Nanobody substitutions against isopentenyl-diphosphate Delta-isomerase

An arginine sits among hydrophobic helix residues on isopentenyl-diphosphate Delta-isomerase from Dictyostelium discoideum, beside a loop that offers both nonpolar side chains and backbone hydrogen bonds. Together they form the site for a nanobody binder.

Target sequence: MATKSNEENIAEFKGHNEIQIELMKEECIVVDNDDKPIRPGSKKETHLMVNINNGLLHRAFSIFLFNGEGKLLLQQRALEKITFPGYWTNTVCSHPLWIVGSELVEENAQGVKIAAKRKLNHELGVPLDQVNIDDFTFMTKIHYKSESKEDPQWGEHEIDHILIMQKDGITINAEPNEVMDYKYVSQEELDQLFKDEDEGKVKVTPWFRLIALNHLKPWWNNLNNLKPLVEPTNTIHRY

Starting nanobody: EVQLVESGGGVVQPGGSLRLSCVASRIAVSDYVMAWYRQTPGNQRDWLATIDFFGVIKYADSVKGRFTVSRDNAKNTVYLQMNSLRPEDTALYYCRDINGLYWGQGTLVTVSS

Predicted structure:
Amino acid sequence: MATKSNEENIAEFKGHNEIQIELMKEECIVVDNDDKPIRPGSKKETHLMVNINNGLLHRAFSIFLFNGEGKLLLQQRALEKITFPGYWTNTVCSHPLWIVGSELVEENAQGVKIAAKRKLNHELGVPLDQVNIDDFTFMTKIHYKSESKEDPQWGEHEIDHILIMQKDGITINAEPNEVMDYKYVSQEELDQLFKDEDEGKVKVTPWFRLIALNHLKPWWNNLNNLKPLVEPTNTIHRY
Amino acid sequence: EVQLVESGGGVVQPGGSLRLSCVASRIAVSDYVMAWYRQTPGNQRDWLATIDFFGVIKYADSVKGRFTVSRDNAKNTVYLQMNSLRPEDTALYYCRDINGLYWGQGTLVTVSS
């Protein structure tokens, strides 16, 4: 069958935002299964399912930001996003960049904390002076893979570094190309969000559901004393 | 709106030096991850170097040892010092914050005998 590859390629990018297409050129950190850096790889390369199915894996981070009342900040991913558009998820999910030298520093998860500060500003408009990298607590690493249902050529395959921060007074001015909505939720409201997802009323990212169901509640119940719950940097939970 | 203005380009012989400037308005360059890129006709823009919040600099292998980035916060300017220039360094040079949405006009560097 003639593939009409030019028409399929044009159709695949039809309606996609030029900013999001440009972001696909970002250089992620390709890692082996033990989170050891191998080489740079573009966001496009690392998020194509053809490459993911051949084992391509990159370093990522997830931010769980709590306010002083202990409510978790969620975002709804903008419809312009190429993967998981319109899905509710944790505060920020992103990756350190190969070309930013300080984001490669592994000691005390410093590189992912620096990237997390940058992405809070980029996605949620949080002023850079409101966040110190020491405000983040590294908890553990999660290894997961998931295909995007809206466009199954795209997906995620990550060693995800989990970062928790509790802070009042965060200014949010969300970037509409990245985030279409945000809210603070209690544990009860999060339980309701997952019930709503089960009923098909909302969409929640698979990594957020996975982390919430397997890891989050002990952390949430111990925000004032996370240190005993921090795992060694060589611990990776495989899903 | 944020504007980044590149300058300092020109014509130079092989082995020569130039210093490029990137002057920012409406942002403080020290608050952002700033990067230099270059583009030859018909090709994508190539990353050259990045300077982050803490002043840590990373260089592309093609320019390491010949190019040096610096930042002057008082002038709100990032510099690219280019030494030992080669004909293949001929390009339009750009600066941008790493998450930026916009490219400026760039500054042309021509290395020819």

All structures and outcomes here are computed, with each verdict resting on a predicted interface's score rather than an experiment. Numbering is sequential along each chain, not by an antibody scheme.

Initially, the binder's CDR2 lies along the target loop from Trp98 to Ser102 and reaches Ile114, while CDR3 meets the arginine, Arg118. Each step alters the parent sequence, meaning the best design so far, and is compared with it.

Step 1, N99L in CDR3, is expected to give a weaker binder. Leucine still rests against target Arg118 and His122 but cannot make asparagine's hydrogen bond to Arg118. Binder Phe53 also loses its packing, and these losses seem to outweigh a new salt bridge from binder Arg96 to target Glu22.

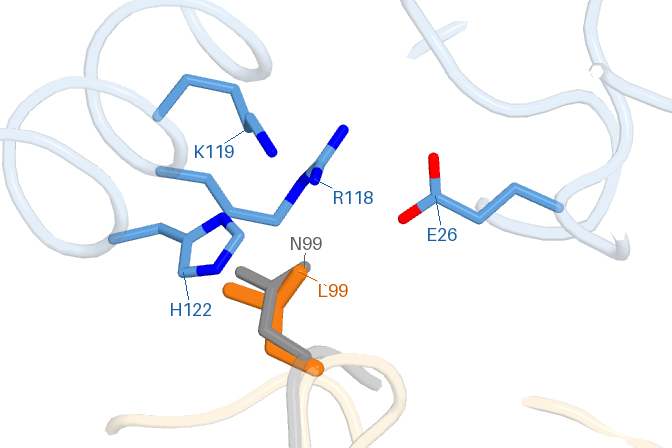
N99L near target Arg118 and His122, with the old side chain gray, the new one orange and target residues blue. Each close-up shows one of several predicted models, with close polar atoms joined by dashes; the discussion ignores those that don't recur across predictions.

Step 2 combines V33Y/K58D, in CDR1 and CDR2, and is far inferior by the score. Binder Val33 had touched target Val100, and binder Lys58 lay along target Trp98, Ile99 and Gly101. The variant cannot be placed reliably, so crowding by tyrosine and a misplaced carboxylate are only possible explanations.

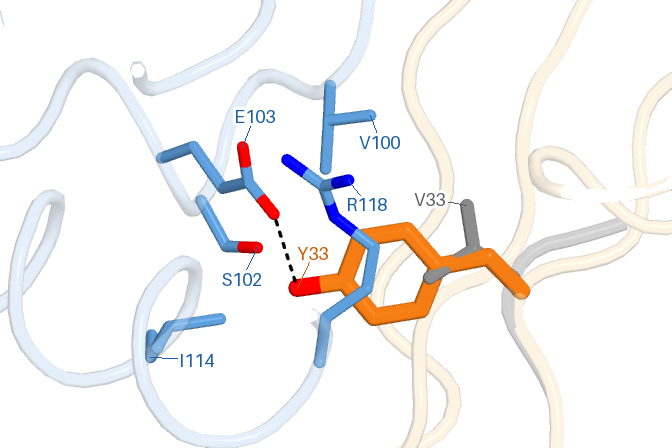
V33Y beside target Val100, Glu103 and Arg118.

With V33E alone, step 3 is far less likely to bind, by the model. No dependable arrangement emerges. Replacing valine with a charged group probably suits the nonpolar surface of target Val100 poorly.

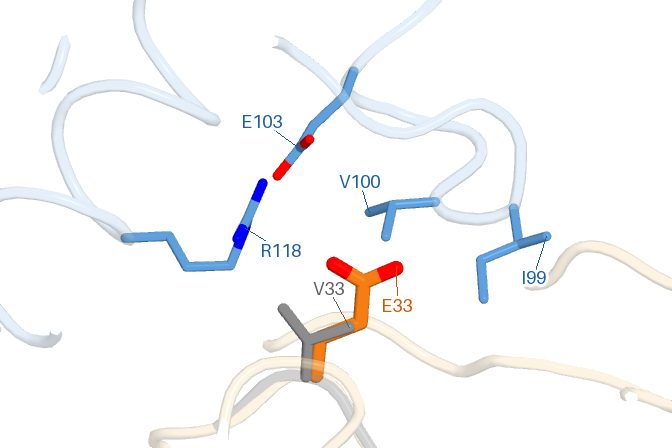
V33E overlaid on the earlier pose, near target Ile99, Val100 and Glu103.

Step 4, T50D/N99Y in CDR2 and CDR3, is expected to be a much weaker binder. In the parent sequence, Thr50 hydrogen-bonds to the backbone of target Ile99, and binder Asn99 to target Arg118. Added charge or ring bulk could disrupt these bonds, but the pose is uncertain and neither substitution is isolated.

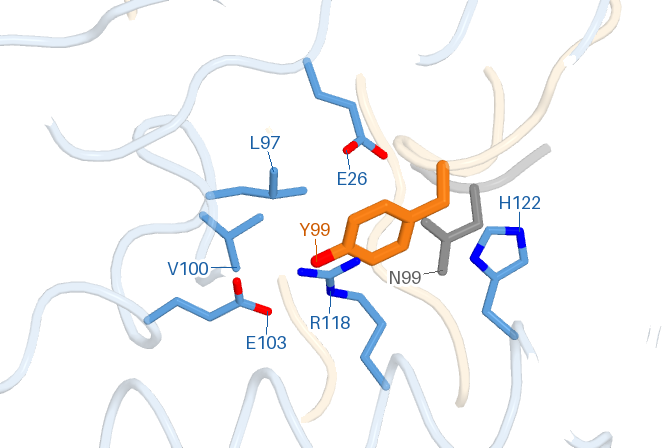
N99Y overlaid on the earlier pose, near target Arg118 and His122.

D31I/D52Q, in CDR1 and CDR2, makes step 5 far inferior by the score. Binder Asp31 only grazed target Leu128, whereas binder Asp52 hydrogen-bonded to both backbone and side chain of target Ser102. That makes position 52 the likelier cause, though there is no reliable pose to check.

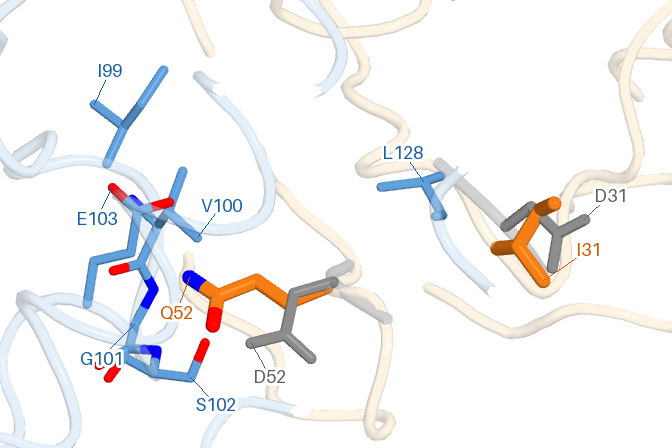
D52Q and D31I overlaid on the earlier pose, with target Ser102 and Leu128.

Step 6 introduces I98G in CDR3 and is less likely to bind, by the model. Glycine gives up the packing against target Ile99, and neighboring binder Asn99 trades its hold on target Arg118 for a hydrogen bond to Asn121. The isoleucine may help keep CDR3 in shape.

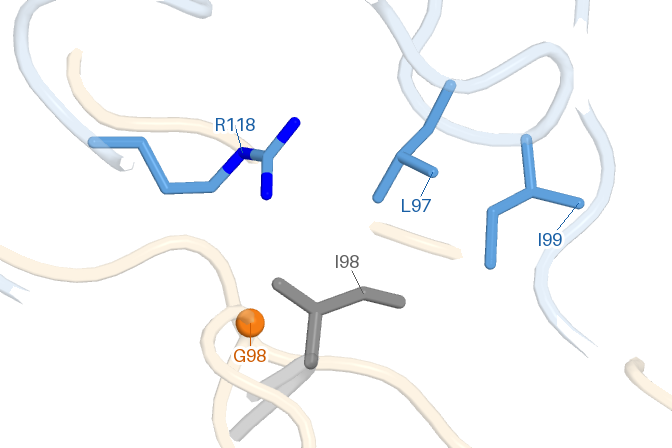
I98G with target Leu97, Ile99 and Arg118.

Step 7, K58M in CDR2, is expected to give a stronger binder. Methionine keeps the contacts with target Ile99 and Gly101 but drops Trp98, while binder Asp52 gains contact with target Val100. An uncharged chain plausibly suits this nonpolar stretch better than lysine. K58M joins the parent sequence.

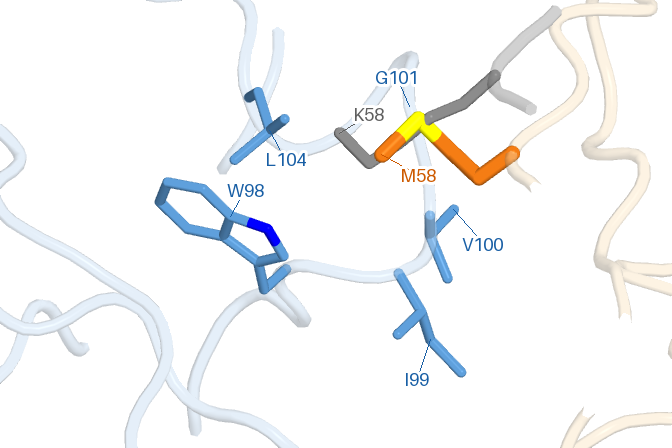
K58M beside target Trp98, Ile99 and Gly101.

By the model, step 8, D52S/F53E in CDR2, is far less likely to bind. The shorter serine loses both hydrogen bonds to target Ser102. Glutamate merely brushes target Ile114, where phenylalanine had covered Ile114, Arg118 and Leu128. Either loss could contribute.

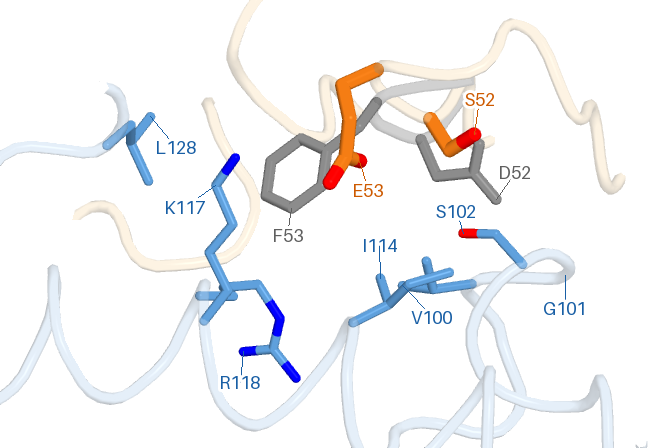
D52S and F53E with target Ser102, Ile114 and Arg118.

Step 9 pairs D52Q/N99Q and is far inferior by the score. Both substitutions lengthen side chains that made hydrogen bonds, to target Ser102 and Arg118 respectively. Glutamine can form such bonds but may overreach here, a guess given the lack of a trustworthy pose.

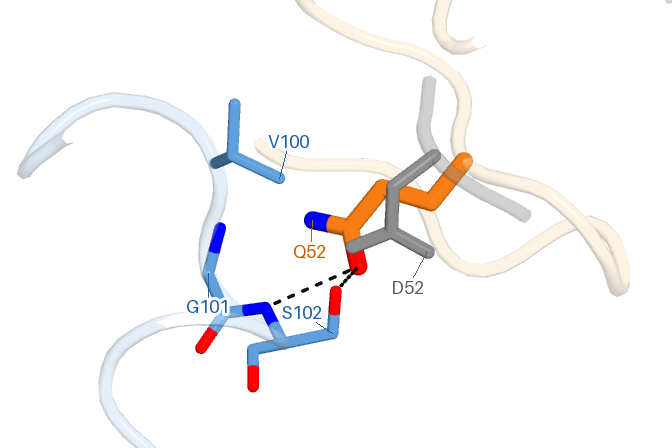
D52Q beside target Val100, Gly101 and Ser102.

In step 10, D31E/G55D in CDR1 and CDR2 is superior by the score. Binder Glu31 lightly touches target Asp129 as well as Leu128, and position 55 makes no lasting target contact before or after. The contacts do not explain the gain. Both substitutions carry forward.

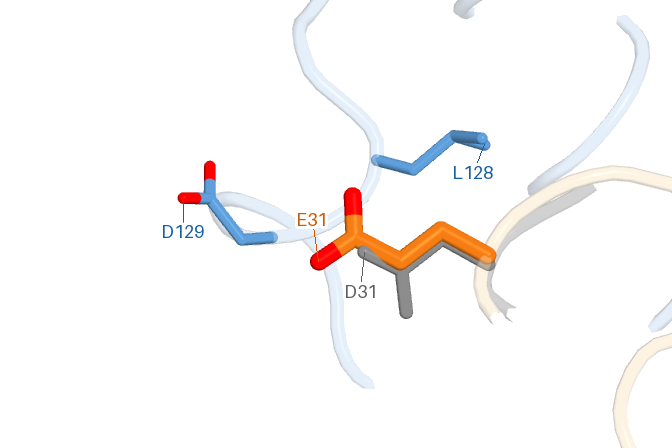
D31E near target Leu128 and Asp129.

Step 11, Y32V/D52E in CDR1 and CDR2, is expected to be a much weaker binder. Glutamate preserves the hydrogen bonds to target Gly101 and Ser102, but valine scarcely reaches target Leu128, where tyrosine had packed. Binder Phe53 also leaves target Ile114 and Lys117. Lost packing may be responsible, despite new hydrogen bonds elsewhere, though the blame cannot be divided.

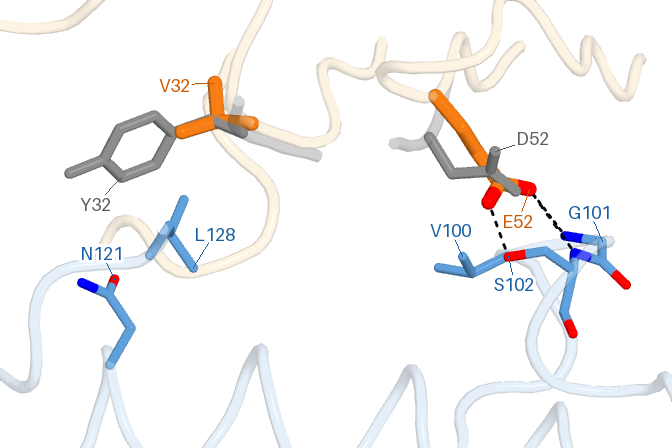
D52E and Y32V with target Gly101, Ser102 and Leu128.

E31D/F53Y leaves step 12 less likely to bind, by the model. Restoring binder Asp31 removes the light touch on target Asp129. Tyrosine, a hydroxyl larger than phenylalanine, keeps target Ile114 but loses Lys117, Arg118 and Leu128. Either substitution could account for the decline.

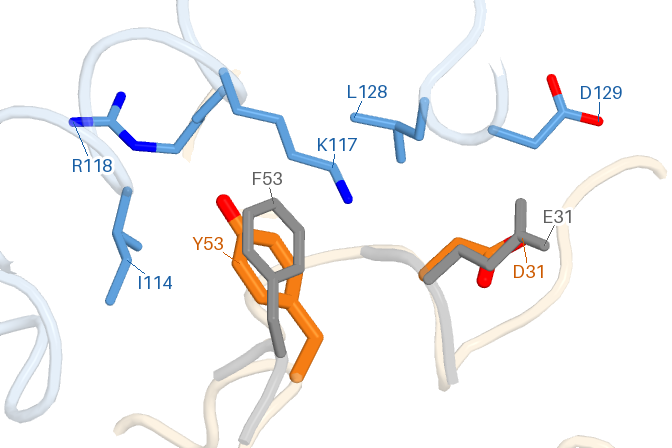
F53Y and E31D with target Ile114, Leu128 and Asp129.

Step 13 makes V56I in CDR2 and is inferior by the score. Isoleucine reaches target Ser102 in addition to Gly101, but binder Phe53 comes off target Arg118. The extra methyl group may nudge CDR2 out of position.

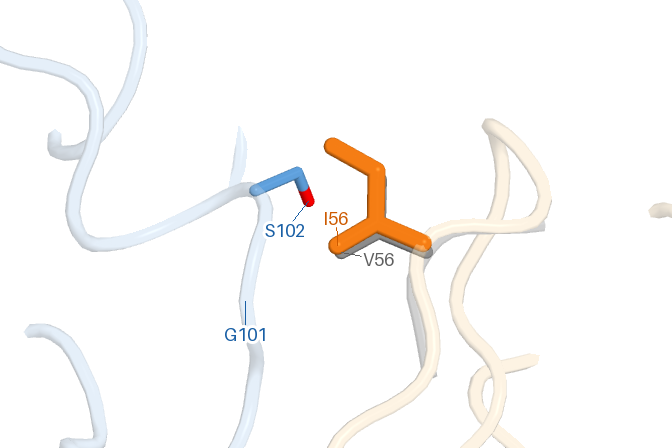
V56I beside target Gly101 and Ser102.

Step 14, F53D/M58L in CDR2, is about as likely to bind as the parent sequence, by the model. Aspartate abandons all of phenylalanine's helix contacts, while leucine adds target Val100 to Ile99 and Gly101. Either the ring is dispensable or leucine compensates for it. Neither substitution is kept.

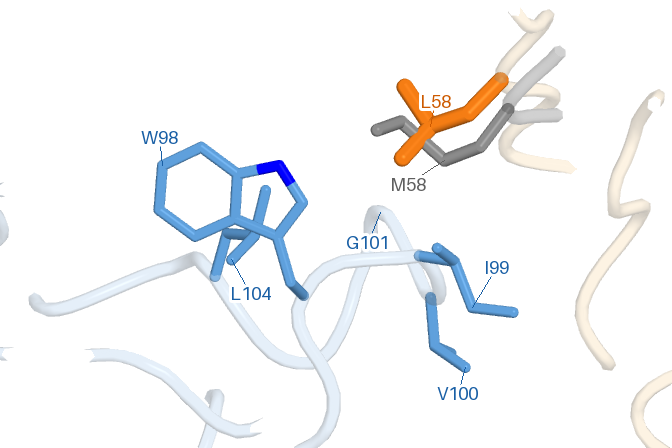
M58L beside target Ile99, Val100 and Gly101.

Step 15, F53Y/G100L in CDR2 and CDR3, is expected to be a stronger binder. Tyrosine again retains only target Ile114. Leucine settles against target Asn121, where glycine had no stable contact, and binder Leu101 gains target Leu23 and His122. Binder Thr50 picks up packing on target Ile99 as binder Ile98 loses it. Given step 12, the added CDR3 packing is the likelier benefit, although G100L is never tested alone. Both substitutions are kept.

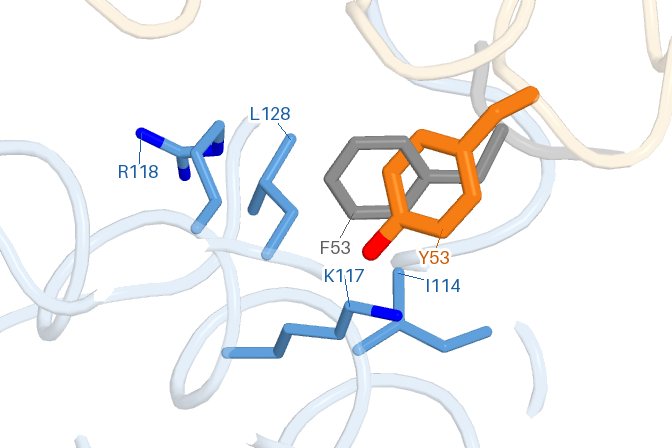
F53Y with target Ile114, Lys117, Arg118 and Leu128.

With Y53L/I98D, step 16 is far inferior by the score. Leucine only skims target Ile114 and Lys117, and binder Thr50 loses its packing on target Ile99. Aspartate, like the isoleucine it replaces, makes only faint contacts, but its charge near target Ile99 may be costly even with Arg118 close by.

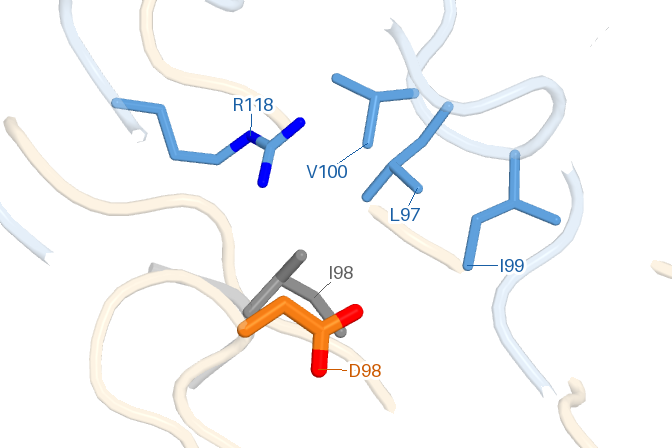
I98D with target Leu97, Ile99, Val100 and Arg118.

The best design overall comes from step 15 and carries D31E/F53Y/G55D/K58M/G100L. It is expected to be a much stronger binder than the starting nanobody, and its interface is confidently predicted.

Final sequence: EVQLVESGGGVVQPGGSLRLSCVASRIAVSEYVMAWYRQTPGNQRDWLATIDYFDVIMYADSVKGRFTVSRDNAKNTVYLQMNSLRPEDTALYYCRDINLLYWGQGTLVTVSS

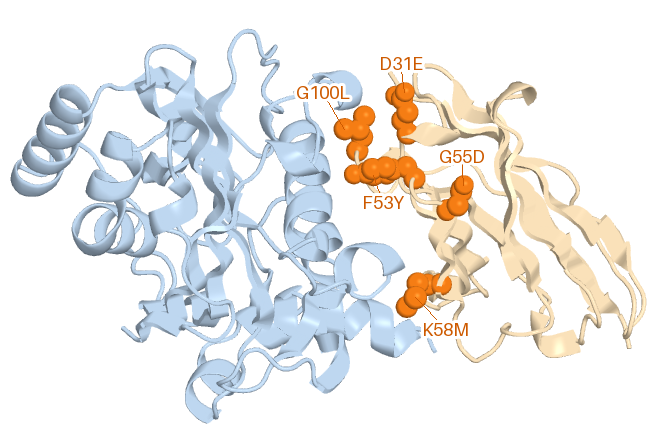
The final complex, with the target pale blue, the binder pale orange and side chains that differ from the start as orange spheres.

The predictions favor a binder that covers the target loop from Ile99 to Ser102 with mostly nonpolar side chains and a few hydrogen bonds. Binder Val33, Trp47, Val56 and Met58 supply the packing, Thr50 bonds to the loop backbone, and Asp52 bonds to target Ser102. Every replacement of Asp52 fares much worse, though always alongside another substitution.

On the helices, the favored design sets aromatic binder Tyr32 against target Leu128, and binder Tyr53 and Phe54 against target Ile114, although the need for a ring at 53 is unsettled. In CDR3 it keeps a short polar Asn99 by target Arg118, with leucines at 100 and 101 covering target Asn121, His122 and Leu23. Acidic residues are favored as a pair at peripheral binder positions 31 and 55. The predictions argue against glutamate at 33, glycine at 98, leucine at 99 and extra bulk at 56, and, less certainly, against aspartate at 50, 58 or 98, beside the target's nonpolar loop.